Redesigning an antibody Fv against a bacterial helix-turn-helix protein

Our target is a bacterial helix-turn-helix domain-containing protein: MQHRNVLAPRLLSQQEAAAYLGISYWTLRDLTFRGEVPHVKIGRRILVDRLDLDAYLDRAKIHHGP

Our starting Fv, numbered sequentially along its heavy (H:) and light (L:) chains, is: VH: QVQLVESGGGVVQPGRSLRLSCASSGFTVSDYDIHWVRQPPGKGLEWVAFITAVQGNKYYSDSVKGRFTISRDNSKNTVYLQMNSLRAEDTALYYCARLDMDPDGIPYLAYWGQGTLVTVSS VL: EIVLTQSPSSLSASVQDRVTITCRASQVIDSFLAWFQQKPGKAPKLLIYAADSLQSGVPSRFRGSGSGTDFTLTISSLQPEDFATYYCQQAYGSRFTFGGGTKVDIK

The two are predicted to dock like this:
């Protein structure tokens, strides 16, 4: 068994962020286009903060009833 | 030797239907997003539709949504564009193109076919 | 819809001139912009992707620059084979658009 000290990345690639939400790359791109999920530019990389994905999910949940 | 070859263009009357084919070779068609882009004679380029790699999700421009359907047949390595309720403004040279992504996940249309002409006239 | 406005719509220039073409997006598109060259009767040819990345096999006299909303294609020393129409194209979301094109004529 291999032991590793791995920090879970906070910033995800576009493809990783889409996988995190269980949606397609283009659905994620459209969420970014609509301003619903922010992104972070580091050099040429367009990355997504996992905390922002969690915040999006919290806002997107549909609650039925009083 | 990536190659895309469009076929199925022709002259049709308004209101009729036509199916275009994009036969691909040198790559597996289901591994890439495949786009249709059209160009009316003497005019600029207009994006029409694409189908995604693997899952086959479909996206359409507003000008064709509801009238055109993109599809893929993996056994024939071919993408189709079914064009229904054709209008004069659909007259164009129709290209298919393969979308590639750079290492940063930025997409670009790297490979194009030579196009197939669709003429819609009475 | 993201509108790309190219300017000028056409220009004439001499061989070895420096040529500059601009593309302005109606909203921020980061670096999701490509430049294409098209000669009469031919398919578009990719020159620049990701705003400033030169496609393999494209001469180094072509350069893309800009980010956000304002983008430029520069041909540092125009050659006879550069007589063509140039298009910018954005892929920021699932709804792709092209600019109206810039026709470059050799004087």
């Amino acid at each position: 068994m291999q032991h590793r000290n791995v920090l879970a990345p906070r910033l995800l690639s576009q493809q990783e962020a889409a996988a995190y939400l269980g949606i397609s790359y283009w659905t994620l791109r459209d969420l970014t286009f609509r301003g619903e999920v922010p992104h972070v530019k580091i050099g040429r990389r367009i990355l997504v903060d996992r905390l922002d994905l969690d915040a999006y999910l919290d806002r997107a949940k549909i609650h039925h009833g009083p | 030797q990536v190659q895309l070859v469009e076929s199925g263009g022709g002259v049709v009357q308004p209101g009729r239907s036509l199916r275009l084919s994009c036969a691909s070779s040198g790559f597996t068609v289901s591994d890439y997003d495949i786009h249709w882009v059209r160009q009316p004679p003497g005019k600029g380029l207009e994006w029409v539709a694409f189908i995604t790699a693997v899952q086959g999700n479909k996206y359409y421009s507003d000008s064709v949504k509801g009238r055109f359907t993109i599809s893929r047949d993996n056994s024939k390595n071919t993408v189709y564009l079914q064009m229904n309720s054709l209008r004069a403004e659909d007259t164009a040279l129709y290209y298919c193109a393969r979308l590639d992504m750079d290492p940063d996940g930025i997409p670009y249309l790297a490979y194009w076919g030579q196009g197939t002409l669709v003429t819609v006239s009475s | 819809e993201i509108v790309l406005t190219q300017s000028p719509s056409s220009l004439s220039a001499s061989v070895q001139d420096r040529v500059t073409i601009t593309c302005r997006a109606s909203q921020v598109i980061d670096s999701f912009l490509a430049w294409f060259q098209q000669k009469p009767g031919k398919a578009p040819k990719l020159l620049i992707y990701a705003a400033d990345s030169l496609q393999s096999g494209v001469p180094s006299r072509f350069r893309g620059s800009g980010s956000g909303t304002d983008f430029t294609l520069t041909i540092s020393s125009l050659q006879p084979e550069d007589f063509a129409t140039y298009y910018c194209q954005q892929a920021y979301g699932s709804r792709f658009t092209f600019g109206g094109g810039t026709k470059v004529d050799i004087k």

Every structure and change in binding here comes from computer prediction, with nothing measured in the lab.

1. For H:Asp102Glu in CDR-H3 with L:Ser94Lys and L:Phe96Val in CDR-L3, the model expects binding to fall from that of the starting design, our reference. Target residues carry no prefix. L:Lys94 trades serine's hydrogen bonds to Asp30 for a salt bridge, but H:Glu102 loses the bridge to Arg44. Both L:Val96 and the unchanged H:Tyr59 lose touch with Trp26, so a thinner aromatic surround may be part of the cost.

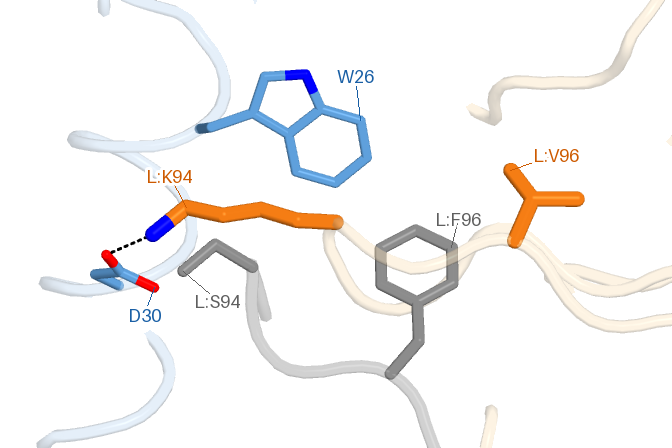
L:Ser94Lys and L:Phe96Val near Trp26 and Asp30, with old side chains gray, new ones orange and target residues blue. These views use one predicted model apiece and draw its polar contacts as dashes; a bond that most other predictions lack is treated as absent in the text.

2. What H:Met101Trp in CDR-H3 and L:Asp52Tyr in CDR-L2 produce is weaker predicted binding. The tryptophan keeps methionine's contact with Tyr25 and adds Trp26. The tyrosine, though, only rests against Arg44, where aspartate paired with its charge, and L:Ser53 loses its hydrogen bond there too. Those polar losses may outweigh the added packing.

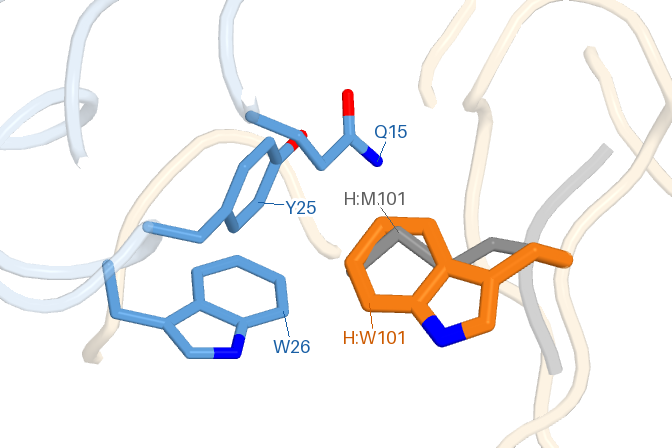
H:Met101Trp with the target's Gln15, Tyr25 and Trp26.

3. Here's my read on H:Gly105Asp in CDR-H3: probably a gain in affinity, going by the prediction. Glycine offers just a backbone hydrogen bond to Tyr25. Aspartate keeps it, adds another to Gln14, and uses its side chain to pack against Gln14 and Gln15 and hydrogen-bond to their backbone. A short carboxylate is a natural partner for exposed backbone NH groups, which likely explains the gain. This becomes the reference.

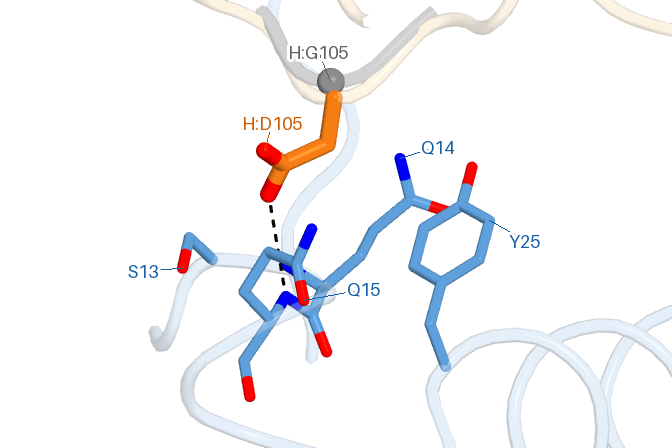
H:Gly105Asp with the target's Ser13, Gln14, Gln15 and Tyr25.

4. Status of H:Asp104Pro in CDR-H3 with L:Ala50Val in CDR-L2: predicted affinity diminished versus the reference. Proline makes a backbone hydrogen bond to Gln15 but gives up aspartate's salt bridge with Arg45. The valine only grazes Lys41 and Arg44, and L:Asp30 slips off Ile46. Losing a charge pair while stiffening the loop could account for the drop.

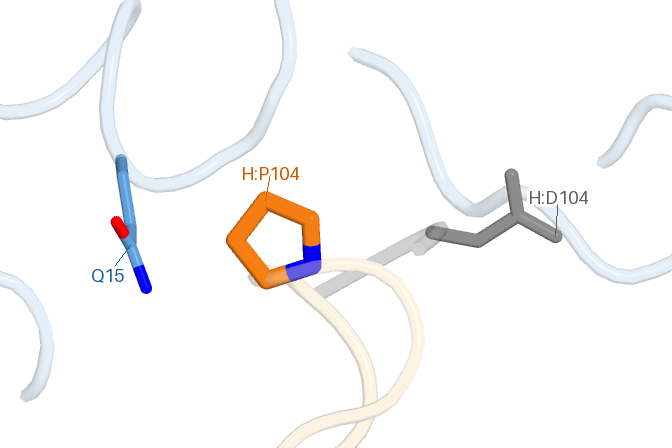
H:Asp104Pro near the target's Gln15, with the old binder superimposed on the new pose.

5. The complex between the target and the H:Gln55Thr variant is predicted to hold about as tightly as the reference. Neither side chain at this CDR-H2 position keeps a consistent contact with the target, so there is little to win or lose. We leave the swap behind.

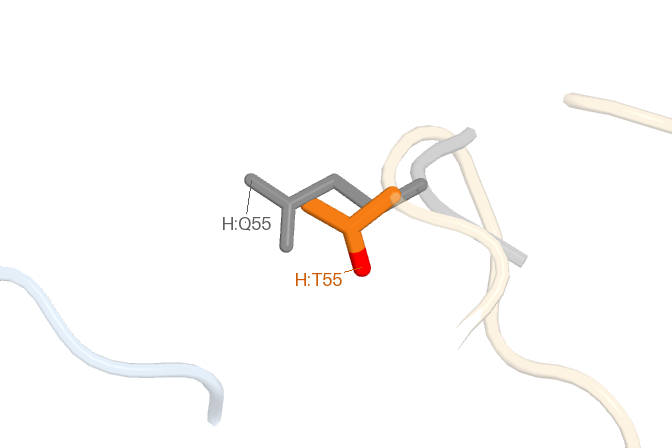
H:Gln55Thr, with no target residue near enough to draw.

6. For H:Thr52Met in CDR-H2 with H:Asp105Thr, the model expects binding to fall. Methionine packs against Ser24 and Trp26, where threonine merely brushed Trp26. But H:Thr105 abandons the whole network with Gln14, Gln15 and Tyr25, and H:Asp102 loses its bridge to Arg44. I suspect the missing network most, although the swaps come together.

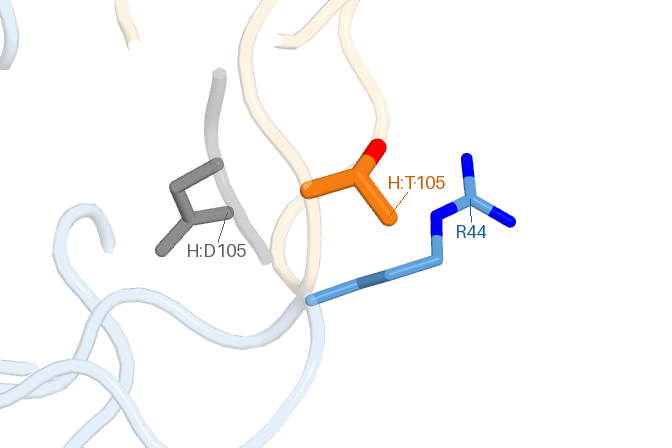
H:Asp105Thr near the target's Arg44, with the old binder superimposed on the new pose.

7. What H:Thr52Ser produces is essentially unaltered binding in the model. Removing a methyl group ends a glancing contact with Trp26 that apparently contributes little. The reference stays.

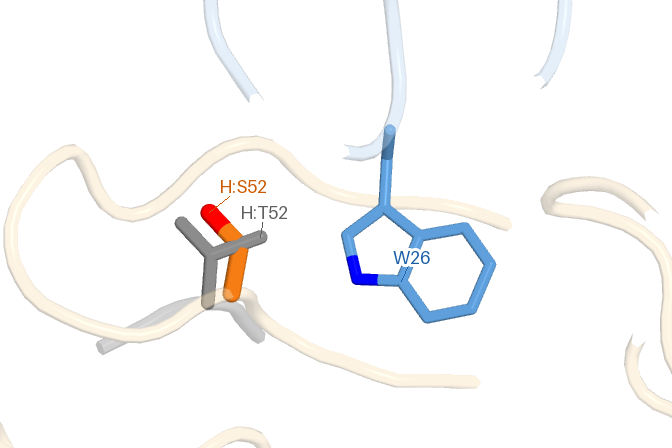
H:Thr52Ser beside the target's Trp26.

8. Here's my read on H:Asp33Tyr in CDR-H1 with L:Tyr92Asp in CDR-L3: probably a large loss in affinity, as computed. H:Tyr33 packs on Trp26 in place of aspartate's hydrogen bond. L:Asp92 keeps the backbone bond to Arg29 and adds a salt bridge, but has no ring to lay against Phe33. H:Asp105 also loses some contact with Gln14, and L:Ser94 leaves Trp26. New charge pairs, including L:Asp30 with Arg29, seem poor compensation.

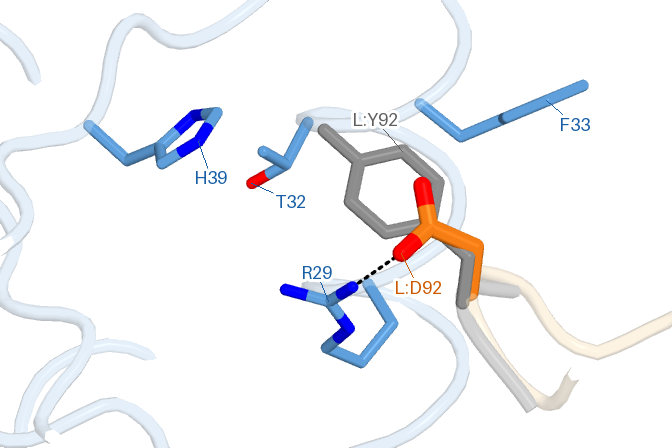
L:Tyr92Asp with the target's Arg29, Thr32, Phe33 and His39.

9. Status of H:Asp104Glu: predicted affinity roughly retained from the reference. The longer acid preserves the Arg45 salt bridge, packs against that arginine and makes a backbone hydrogen bond to Gln14. Meanwhile H:Asp102 loses Arg44 and L:Asp30 loses Ile46. Gains and losses appear to cancel, and we keep aspartate.

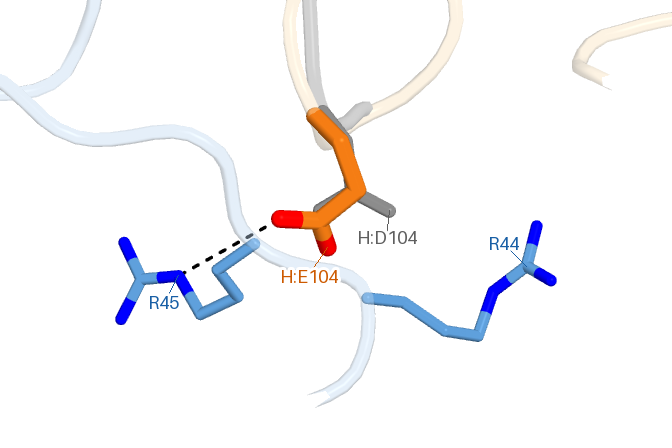
H:Asp104Glu with the target's Arg44 and Arg45.

10. The complex with H:Ile106Trp in CDR-H3, L:Ser53Phe in CDR-L2 and L:Ser94Thr is predicted to be less tight than the reference. Tryptophan turns a marginal contact into packing on Arg44 and Ile46, plus a hydrogen bond to the Arg44 backbone. Phenylalanine replaces serine's hydrogen bond to Arg44 with packing, and threonine keeps only the side-chain bond to Asp30. H:Tyr59 leaves Trp26 and L:Gln27 leaves Phe33, so bulk near Arg44 may disturb the fit elsewhere.

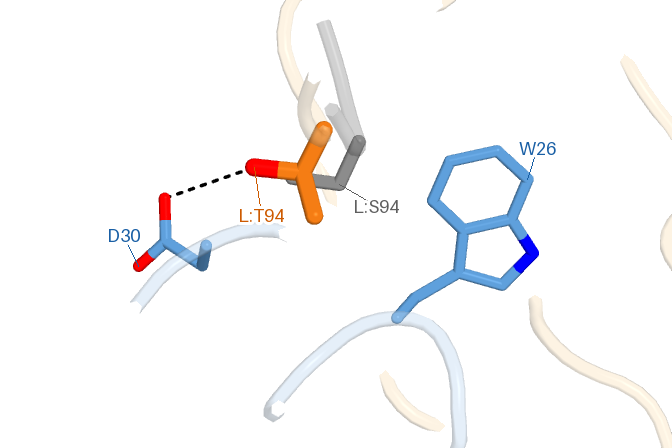
L:Ser94Thr with the target's Trp26 and Asp30.

11. For H:Phe50Val in CDR-H2 with L:Phe32Tyr in CDR-L1, the model expects binding to fall. The tyrosine still packs on Arg29 and Ile46 and adds a hydrogen bond to Gln14, while H:Asp105 shifts from Gln14 toward Gln15. Valine no longer reaches Trp26. Either the missing ring or the rearranged bonds could be responsible.

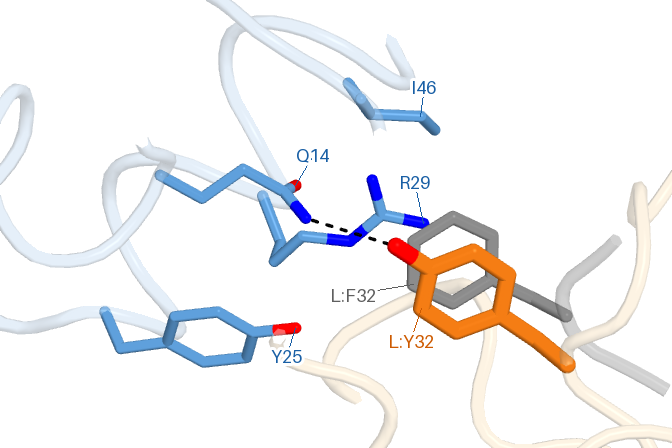
L:Phe32Tyr with the target's Gln14, Tyr25, Arg29 and Ile46.

12. What H:Asp105Ser, L:Ser53Asn and L:Ser94Asn produce is weaker modelled binding. H:Ser105 keeps its own backbone bonds and hydrogen-bonds to Gln15, but lacks aspartate's hold on the backbone of Gln14 and Gln15. L:Asn53 still bonds to Arg44, whereas L:Asn94 retains one bond to Asp30 and loses the Trp26 packing. The result fits a preference for aspartate at H:105 without isolating it.

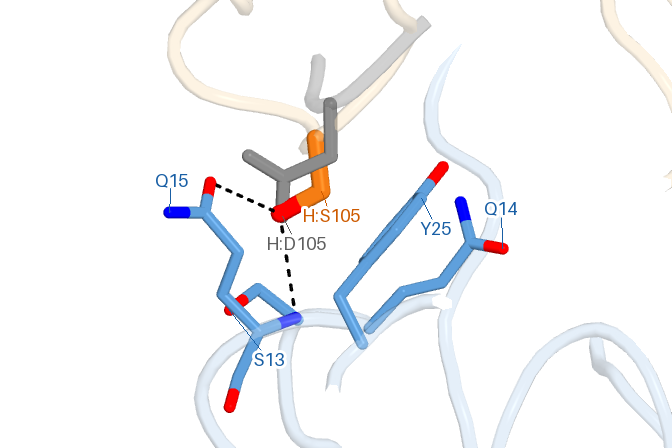
H:Asp105Ser with the target's Ser13, Gln14, Gln15 and Tyr25.

13. Here's my read on L:Ser31Ile in CDR-L1 with L:Gly93Tyr in CDR-L3: probably a gain in affinity, according to the model. The serine has no stable contact, and the glycine only skims Trp26, Arg29 and Asp30. Now isoleucine packs against Arg44, whose stem is nonpolar, and tyrosine meets the ring of Phe33. Both seem to add buried surface without sacrificing established contacts. The pair enters the reference.

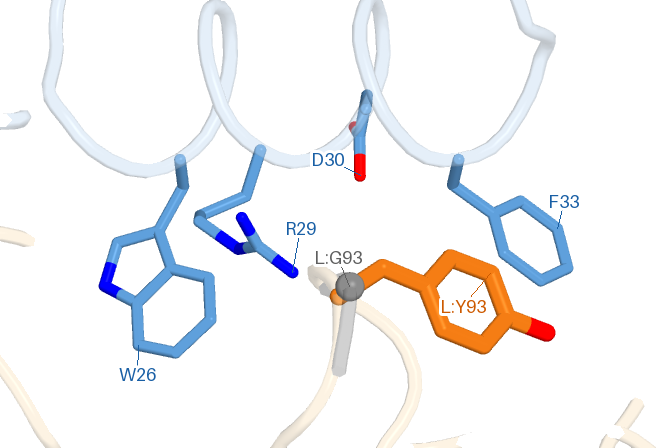
L:Gly93Tyr with the target's Trp26, Arg29, Asp30 and Phe33.

14. Status of H:Asn57Asp in CDR-H2: computed affinity about the same as the reference. A faint contact with Ser24 becomes a hydrogen bond, which perhaps only repays the cost of taking a carboxylate away from water. We keep asparagine.

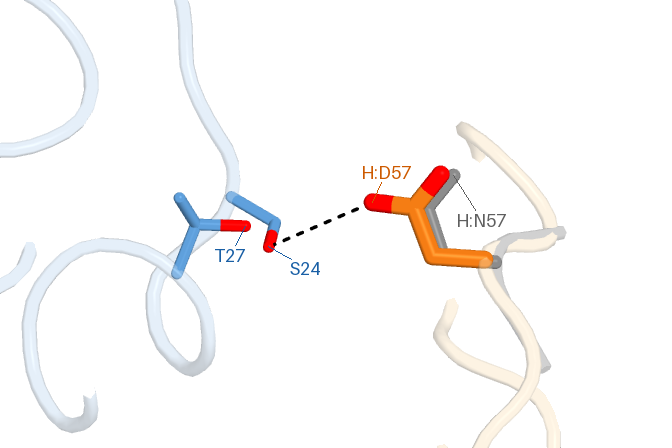
H:Asn57Asp with the target's Ser24 and Thr27.

15. The complex with H:Gln55Thr, H:Met101Phe and L:Ala91Ser in CDR-L3 is predicted to be tighter than the reference. H:Thr55 packs on Ile23, where glutamine just grazed Ser24, and H:Phe101 extends methionine's Tyr25 contact to Gln15. L:Ser91, like alanine, hardly reaches Trp26. H:Thr52 gains Ser24 and H:Asp105 bonds to Ser13, although H:Asp102 and H:Asp104 lose salt bridges to Arg44. Snugger packing may explain the gain, but no single swap can claim it, and H:Gln55Thr alone is neutral in variant 5. All three enter the reference.

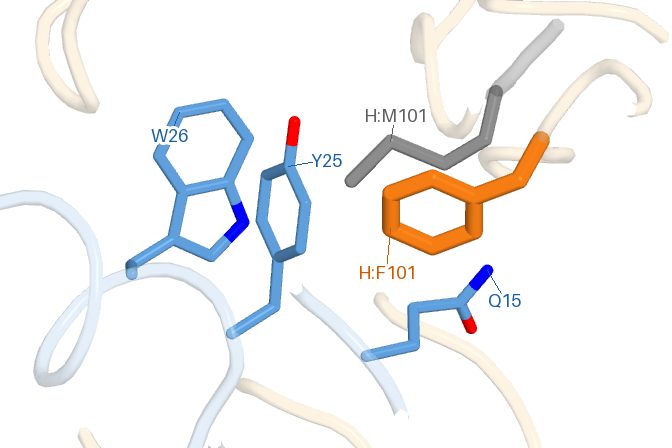
H:Met101Phe with the target's Gln15, Tyr25 and Trp26.

16. For L:Asp30Tyr in CDR-L1 with L:Ser91Thr, the model expects binding to fall. Tyrosine exchanges a salt bridge with Lys41 for packing on Lys41 and Ile46 and a hydrogen bond to His39. L:Thr91 stays marginal at Trp26. The heavy chain's bridges to Arg44 return, but H:Thr55 leaves Ile23 and H:Phe101 leaves Gln15, suggesting that those bridges cannot make up for the losses.

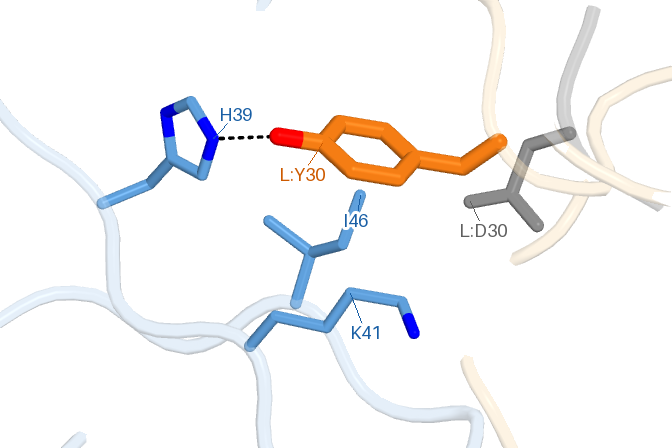
L:Asp30Tyr with the target's His39, Lys41 and Ile46.

17. What H:Asp33Met produces is weaker predicted binding. Methionine packs on Trp26 but loses aspartate's hydrogen bond, presumably to the indole NH. H:Tyr59 gains bonds to Ser24 and Thr27, and H:Asp102 regains Arg44, yet the packing on Ile23, Ser24 and Gln15 goes. This lone swap suggests that a small acceptor suits the position better than nonpolar bulk, consistent with variant 8.

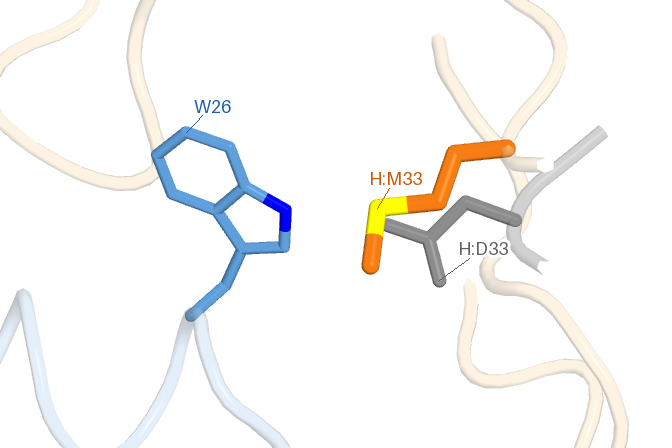
H:Asp33Met beside the target's Trp26.

The best design overall is variant 15, with a confidently modelled interface and far better predicted binding than the start. It carries H:Gln55Thr, H:Met101Phe, H:Gly105Asp, L:Ser31Ile, L:Ala91Ser and L:Gly93Tyr: VH: QVQLVESGGGVVQPGRSLRLSCASSGFTVSDYDIHWVRQPPGKGLEWVAFITAVTGNKYYSDSVKGRFTISRDNSKNTVYLQMNSLRAEDTALYYCARLDFDPDDIPYLAYWGQGTLVTVSS VL: EIVLTQSPSSLSASVQDRVTITCRASQVIDIFLAWFQQKPGKAPKLLIYAADSLQSGVPSRFRGSGSGTDFTLTISSLQPEDFATYYCQQSYYSRFTFGGGTKVDIK

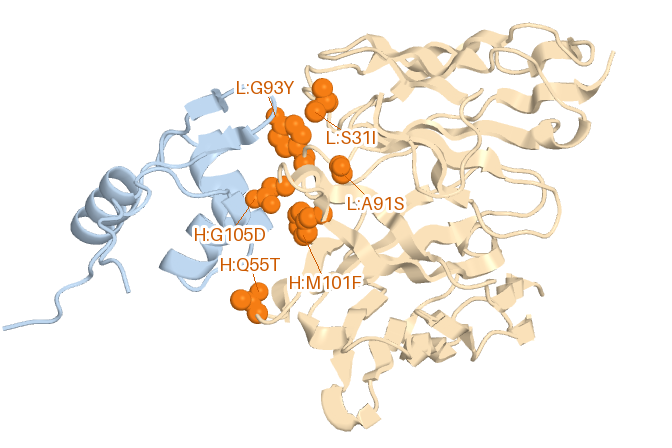
The final complex, with the target pale blue, the binder pale orange and side chains that differ from the start as orange spheres.

So what does this target want? The predictions favor surrounding Trp26 with the rings of H:Phe50, H:Tyr59, H:Pro107 and L:Phe96, while H:Asp33 supplies a hydrogen bond. They favor aspartate at H:105 to engage Ser13, Gln14 and Gln15. These two aspartates have the clearest support, since each is tested by a single swap.

With evidence only from combined swaps, the predictions also favor aromatics at L:92 and L:93 against Phe33, phenylalanine at H:101 against Gln15 and Tyr25, and a nonpolar side chain at L:31 against Arg44. The basic patch appears to suit acids at L:30 for Lys41, L:52 for Arg44 and H:104, where either acid serves. The H:Asp102 salt bridge looks dispensable, and H:52 and H:57 tolerate conservative swaps.

The predictions argue against shrinking the aromatics around Trp26 and Phe33, replacing those key aspartates with uncharged side chains, or swapping L:Ser94, though each serine replacement comes with other changes. Above all, they favor new contacts that leave the main anchors in place.